How can a binder grip a surface where small, mostly nonpolar side chains lie beside long, charged ones? That is the problem posed by this helix-and-loop site on a putative bacterial pterin-4-alpha-carbinolamine dehydratase. All structures and outcomes here come from computation, not measurement.

Target sequence: MPEAEASVRISAVPGWLLEEGGGGIRREFRFRNFADAIGFAVRVGGIAEIEGHHPDLSVGWGYCTVRFRTHAVRGLHENDFIMAAKVDRLLP

Starting nanobody, the first lead: QVQLQESGGGLVQAGGSLRLSCAKSGRTDSINATGWFRQAPGKEREFVAAISLRNDYTNYADSVKGRFTILRDKGMNTAYLQMNSLEPEDTAVYYCAAFELSPDLSKLYDFWGQGTQVTVSS

Co-folded model of the target and the binder:
Amino acid sequence: MPEAEASVRISAVPGWLLEEGGGGIRREFRFRNFADAIGFAVRVGGIAEIEGHHPDLSVGWGYCTVRFRTHAVRGLHENDFIMAAKVDRLLP
Amino acid sequence: QVQLQESGGGLVQAGGSLRLSCAKSGRTDSINATGWFRQAPGKEREFVAAISLRNDYTNYADSVKGRFTILRDKGMNTAYLQMNSLEPEDTAVYYCAAFELSPDLSKLYDFWGQGTQVTVSS
């Protein structure tokens, strides 16, 4: 996906950041503690298994960072933004 | 199926302020986010600001951070762009965009207004 197109598509998921060079999108989610962060990561994993499109996850005390990209196109595809929107829907 | 109408553009002196409005009509219940883009003559359309209609998270272009604010009506049919400390470089046609996720969350659609002119004079 061209970088100019990705710059438009990121506007569908405010709170997500477009990585430099258009290689991926990411968002850091903040929580009170590690238990809530890992619980969120497990929920993201469940969606990813159902959809067949998997993020990179980084979990620490009080945070979970979710990153999507599409290896087949060596960058971004519409599915990366759709997955971001699905992850956002996990929040209350 | 979603129609967008911008208003509030005009001529303003440098340092001045304007508030743009974007009214959404039609089927609006699946709109995930609303954004503002702008295009100056001879330039490509560029992102200005966006707001999530689910959680009110916002993104801004670096060039407008601290000067522009995107807001929305609690009724969810109108978004605003408050533009302060305007500079001649802000002169452009400003477009409202709405971003829809299909009900099954399998498709992303974008809808655009016709634009409103903002002119900032020295």

Residues are numbered sequentially along each chain, rather than by an antibody scheme.

## Round 1

True or false: I51V+L105S changes predicted binding very little.

True, so the starting design stays. Binder Val51 grazes target Pro14, as isoleucine does. In CDR3, Ser105 trades leucine's packing against target Lys86 and Arg89 for a hydrogen bond to Arg89, perhaps an even exchange.

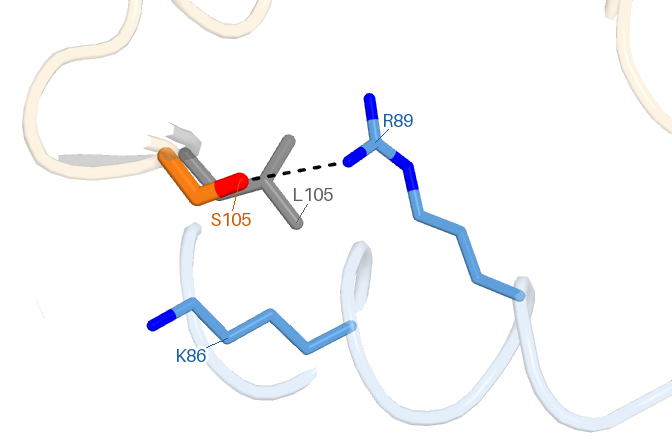
L105S beside target Lys86 and Arg89, with the old side chain gray, the new one orange and target residues blue. These views use one predicted model apiece and draw its polar contacts as dashes; a bond that most other predictions lack is treated as absent in the text.

## Round 2

Does S52F+L105G tend to improve or spoil predicted binding?

It spoils it badly, leaving no reliable pose. In the current lead, CDR2's Ser52 sits against target Pro14, where phenylalanine may not fit. Glycine also removes the binder side chain that meets target Lys86 and Arg89.

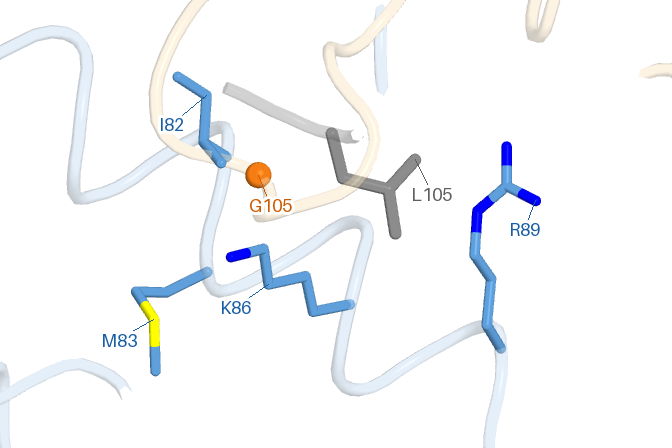
L105G laid onto the earlier pose, near target Lys86 and Arg89.

## Round 3

How would you characterise the predicted outcome of Y57F+L105F?

Binding is severely impaired, with no dependable placement. Phe57 lacks the hydroxyl available for the binder's hydrogen bond to target Arg27, and Phe105 brings a rigid ring toward target Lys86 and Arg89. Either could be responsible.

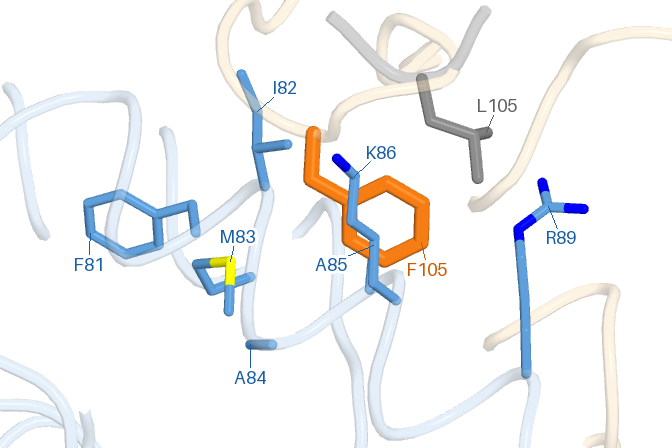
L105F laid onto the earlier pose, near target Lys86 and Arg89.

## Round 4

Does A50P+L101V leave predicted binding better or worse?

Far worse, and the pose is uncertain. Proline might distort the backbone where binder Ala50 meets target Ser11, while valine may fall short of binder Leu101's contact with target Ala85.

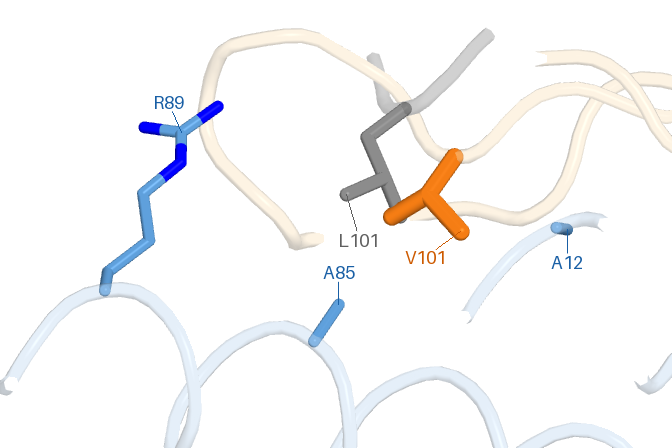
L101V near target Ala12, Ala85 and Arg89.

## Round 5

Would you expect R54V+F99H to bind less well than the current lead?

No, better binding is predicted, and this becomes the current lead. Binder Val54 keeps contact with target Arg89 without placing a positive charge beside it. In CDR3, His99 gives up phenylalanine's contact with target Val8 but stays against Ser11 and Ala12, adding a hydrogen bond to Ser11. Relieved repulsion and the new bond may both help.

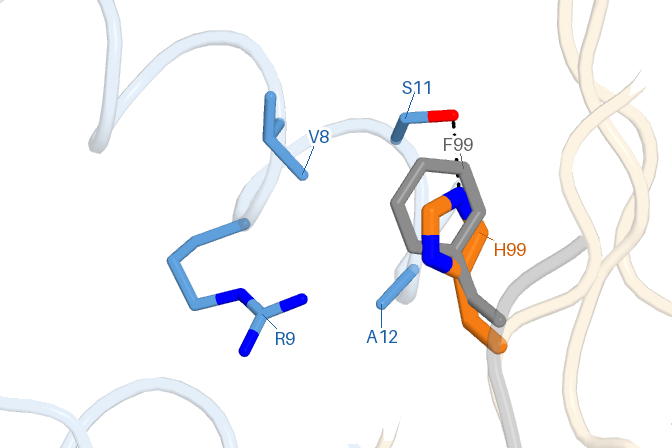
F99H among target Val8, Ser11 and Ala12.

## Round 6

True or false: A33I+K107L makes little difference to predicted binding.

False; it deteriorates sharply, with no trustworthy pose. CDR1's Ala33 nestles against target Ala12 and Pro14, where isoleucine may be too large. Binder Lys107 only brushes target Glu78 and Ile82, though leucine removes a charge that could complement the glutamate.

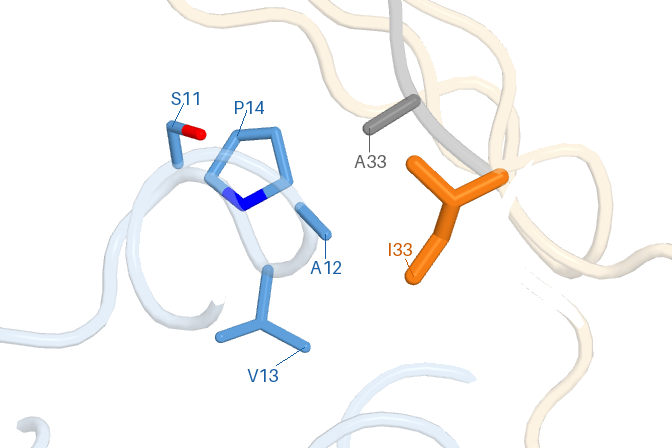
A33I beside target Ala12 and Pro14.

## Round 7

Is N32F+Y57I likely to help or harm binding?

It is predicted to harm it. Binder Phe32 rests against target Ala12 and Ala85, losing asparagine's hydrogen bonds to the Ala12 backbone and Arg89. Binder Ile57 meets target Pro14 instead of Gly15 and Arg27, and binder Asn59 loses its bonds to the target backbone. The new packing apparently cannot repay these losses.

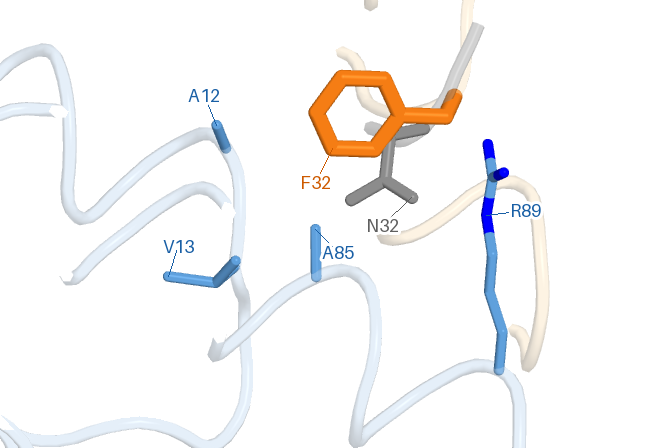
N32F near target Ala12, Ala85 and Arg89.

## Round 8

Describe the modelled outcome of T58S+D110Y.

Binding is impaired. Binder position 58 skims target Pro14 either way. CDR3's Tyr110 lies against target Val8, Arg9 and Ala12 but forfeits aspartate's salt bridge with Arg9, the likelier cause.

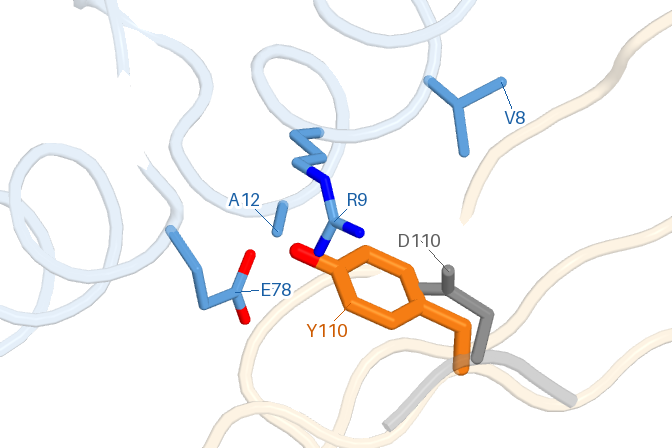
D110Y beside target Val8, Arg9 and Ala12.

## Round 9

Is S52H+D110G predicted to bind better or worse than the current lead?

Much worse, without a credible pose. Binder His52 may crowd target Pro14, and Gly110 cannot form the salt bridge with target Arg9.

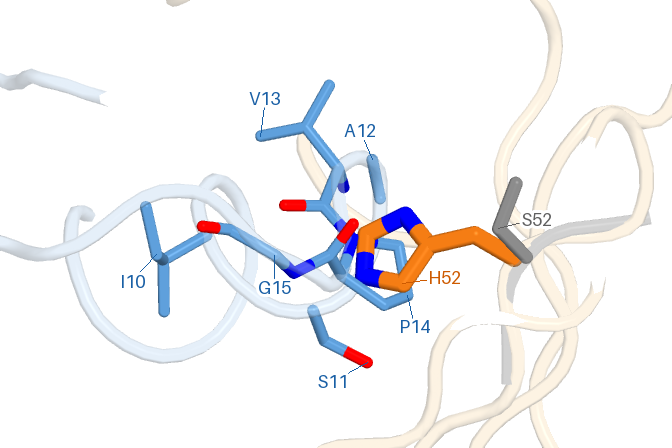
S52H laid onto the earlier pose, near target Pro14.

## Round 10

Would one anticipate weaker binding from V54R+H99Y?

Yes, far weaker binding is predicted. Binder Arg54 again puts like charge beside target Arg89. Binder Tyr99 still touches target Ser11 and Ala12 but lacks histidine's hydrogen bond. Both features gained in round 5 vanish together, so their contributions remain entangled.

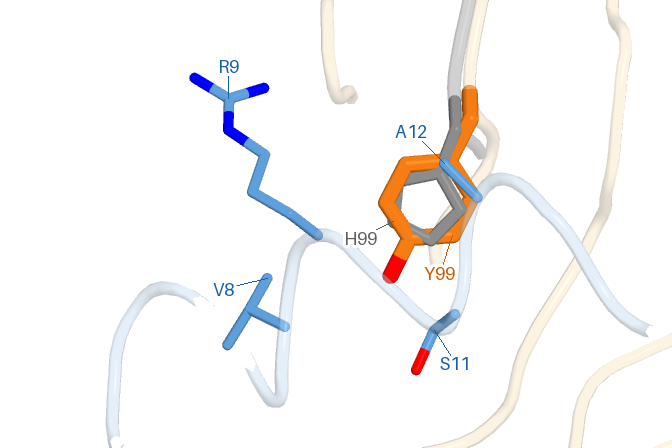
H99Y beside target Ser11 and Ala12.

## Round 11

True or false: S52T+T58Q leaves predicted binding nearly unchanged.

False; it falls steeply, and no pose is convincing. Binder Ser52 lies against target Pro14, while Thr58 scarcely reaches it. Even threonine's extra methyl group may be unwelcome at 52, but these contacts do not explain so large a loss.

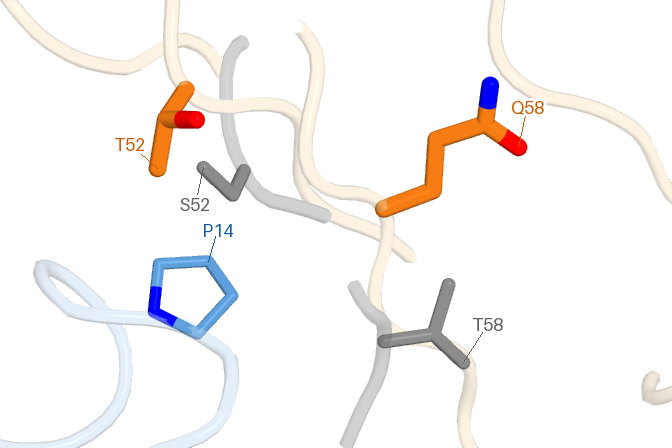
S52T+T58Q near target Pro14.

## Round 12

Does S52R+N55A improve or spoil modelled binding?

It spoils it greatly, and the binder adopts a different pose. Its Arg52 leaves target Pro14 for Ile10, Ser11 and a hydrogen bond to the Trp16 backbone, suggesting that arginine cannot fit serine's space. Binder Ala55 has no consistent contact, whereas asparagine touches target Leu91.

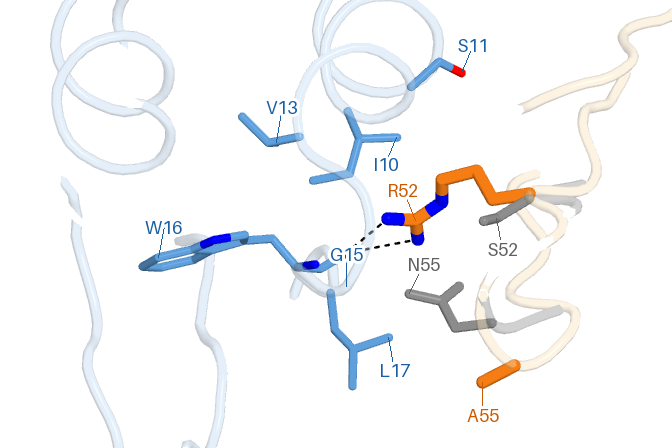
S52R+N55A, with the old binder laid onto the new pose, near target Ile10, Ser11 and Trp16.

## Round 13

Characterise the predicted effect of L105D+L108W.

Binding improves, and this becomes the current lead. Binder Asp105 loses a backbone hydrogen bond to target Lys86 but stays against it and forms a salt bridge with Arg89. CDR3's Trp108 keeps leucine's contacts with target Arg9, Ala12, Phe81 and Ile82 and its backbone bond to Glu78, while spreading onto Val13, Glu78 and Ala85. Charge pairing and broader packing plausibly both contribute.

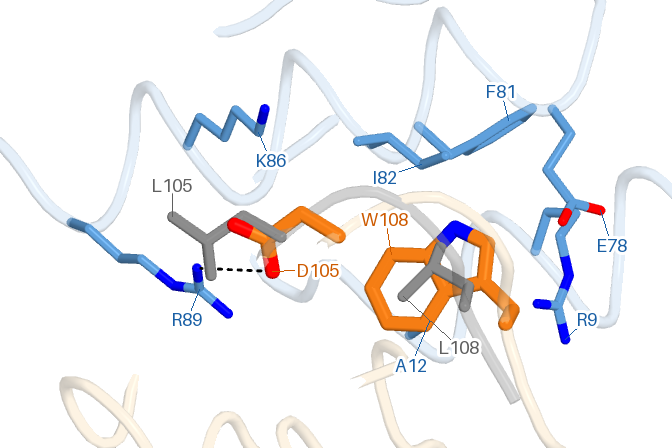
L105D+L108W among target Arg9, Phe81, Ile82, Lys86 and Arg89.

## Round 14

Does H99F+W108L make predicted binding better or worse?

Worse. Binder Phe99 regains target Val8 but loses the hydrogen bond to Ser11. Binder Leu108 keeps Ala12 and backbone bonds to the target, yet leaves most of tryptophan's patch uncovered. The binder's salt bridge from Asp110 to target Arg9 also disappears, and a new one from Lys107 to target Glu78 apparently cannot compensate.

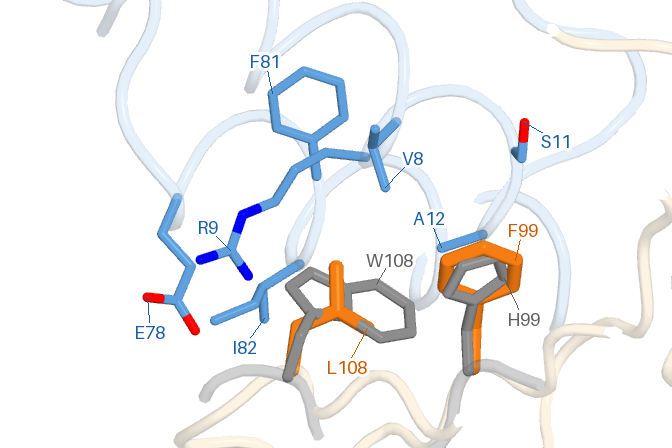
H99F+W108L near target Ser11, Ala12, Phe81 and Ile82.

## Round 15

Should N55E+L101G be expected to bind less well than the current lead?

Yes, much less well, with no dependable pose predicted. Binder Asn55 lies at the fringe of target Arg27, Asp88 and Leu91, where glutamate might be repelled by Asp88. Gly101 removes the binder side chain touching target Ile82 and may loosen CDR3.

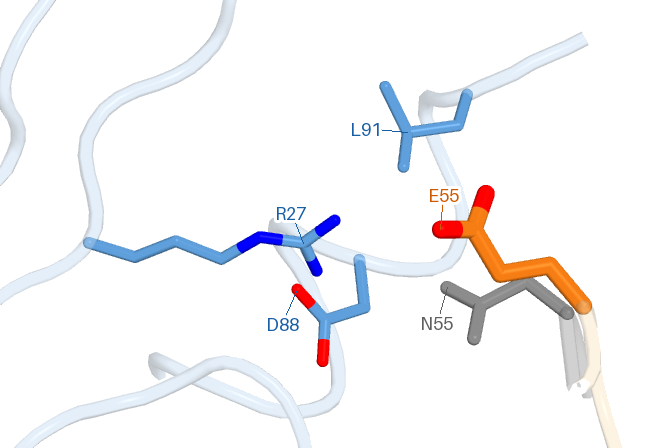
N55E laid onto the earlier pose, near target Arg27, Asp88 and Leu91.

## Round 16

True or false: S52F+W108L hardly alters predicted binding.

False; it drops drastically, and the pose is unresolved. The binder gains bulk beside target Pro14 and loses tryptophan's broad coverage. Since leucine at 108 supports a pose in other designs, Phe52 is the stronger suspect.

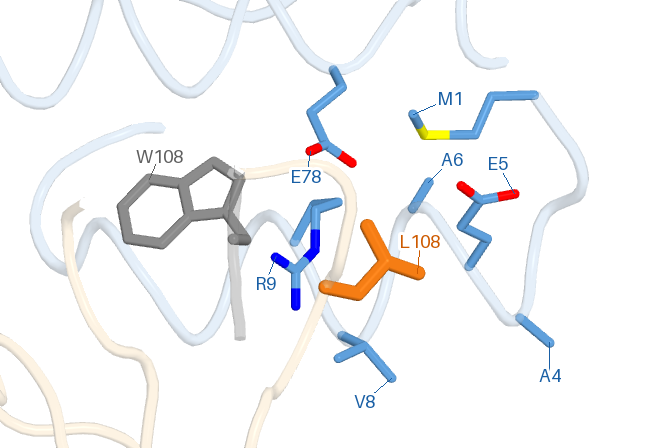
W108L laid onto the earlier pose, near target Val8, Arg9 and Glu78.

## Round 17

Does A50L+Y57F tend to raise or lower predicted binding?

It lowers it greatly, leaving no reliable placement. Leucine may overfill binder Ala50's space against target Ser11. Binder Tyr57 now rests against target Pro14 and Gly15 without a hydrogen bond, so its contacts suggest no clear cost for losing the hydroxyl.

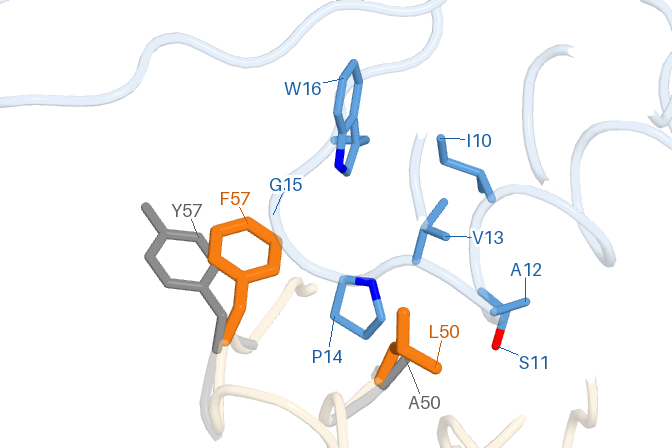
A50L+Y57F laid onto the earlier pose, near target Ser11, Pro14 and Gly15.

## What the target wants

The best design comes from round 13 and carries R54V+F99H+L105D+L108W. Its predicted binding is far better than the starting design's, though confidence in the interface is only moderate.

Final sequence: QVQLQESGGGLVQAGGSLRLSCAKSGRTDSINATGWFRQAPGKEREFVAAISLVNDYTNYADSVKGRFTILRDKGMNTAYLQMNSLEPEDTAVYYCAAHELSPDDSKWYDFWGQGTQVTVSS

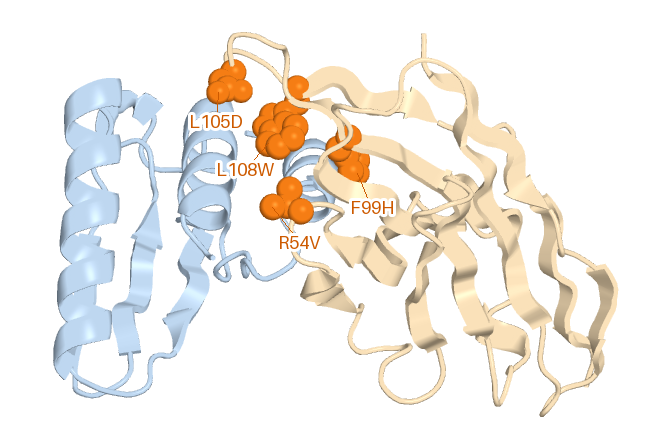
The final complex, with the target pale blue, the binder pale orange and the changed side chains as orange spheres.

Because mutations come in pairs, preferences at single positions are inferences. The predictions favor a broad aromatic side chain at binder position 108, covering target Ala12, Val13, Phe81, Ile82 and Ala85, with Leu101 alongside. They favor aspartates at binder 105 and 110 to pair with target Arg89 and Arg9, and a neutral residue at 54. They also favor hydrogen-bonding side chains: binder His99 for target Ser11, and Asn32 and Asn59 for the target backbone at Ala12, Gly15 and Trp16.

Around target Ser11, Ala12 and Pro14, the predictions favor keeping the binder's small Ala33, Ala50 and Ser52, together with Tyr57. They argue against adding bulk there, placing positive charge beside target Arg89, or trading hydrogen bonds and salt bridges for nonpolar contact alone.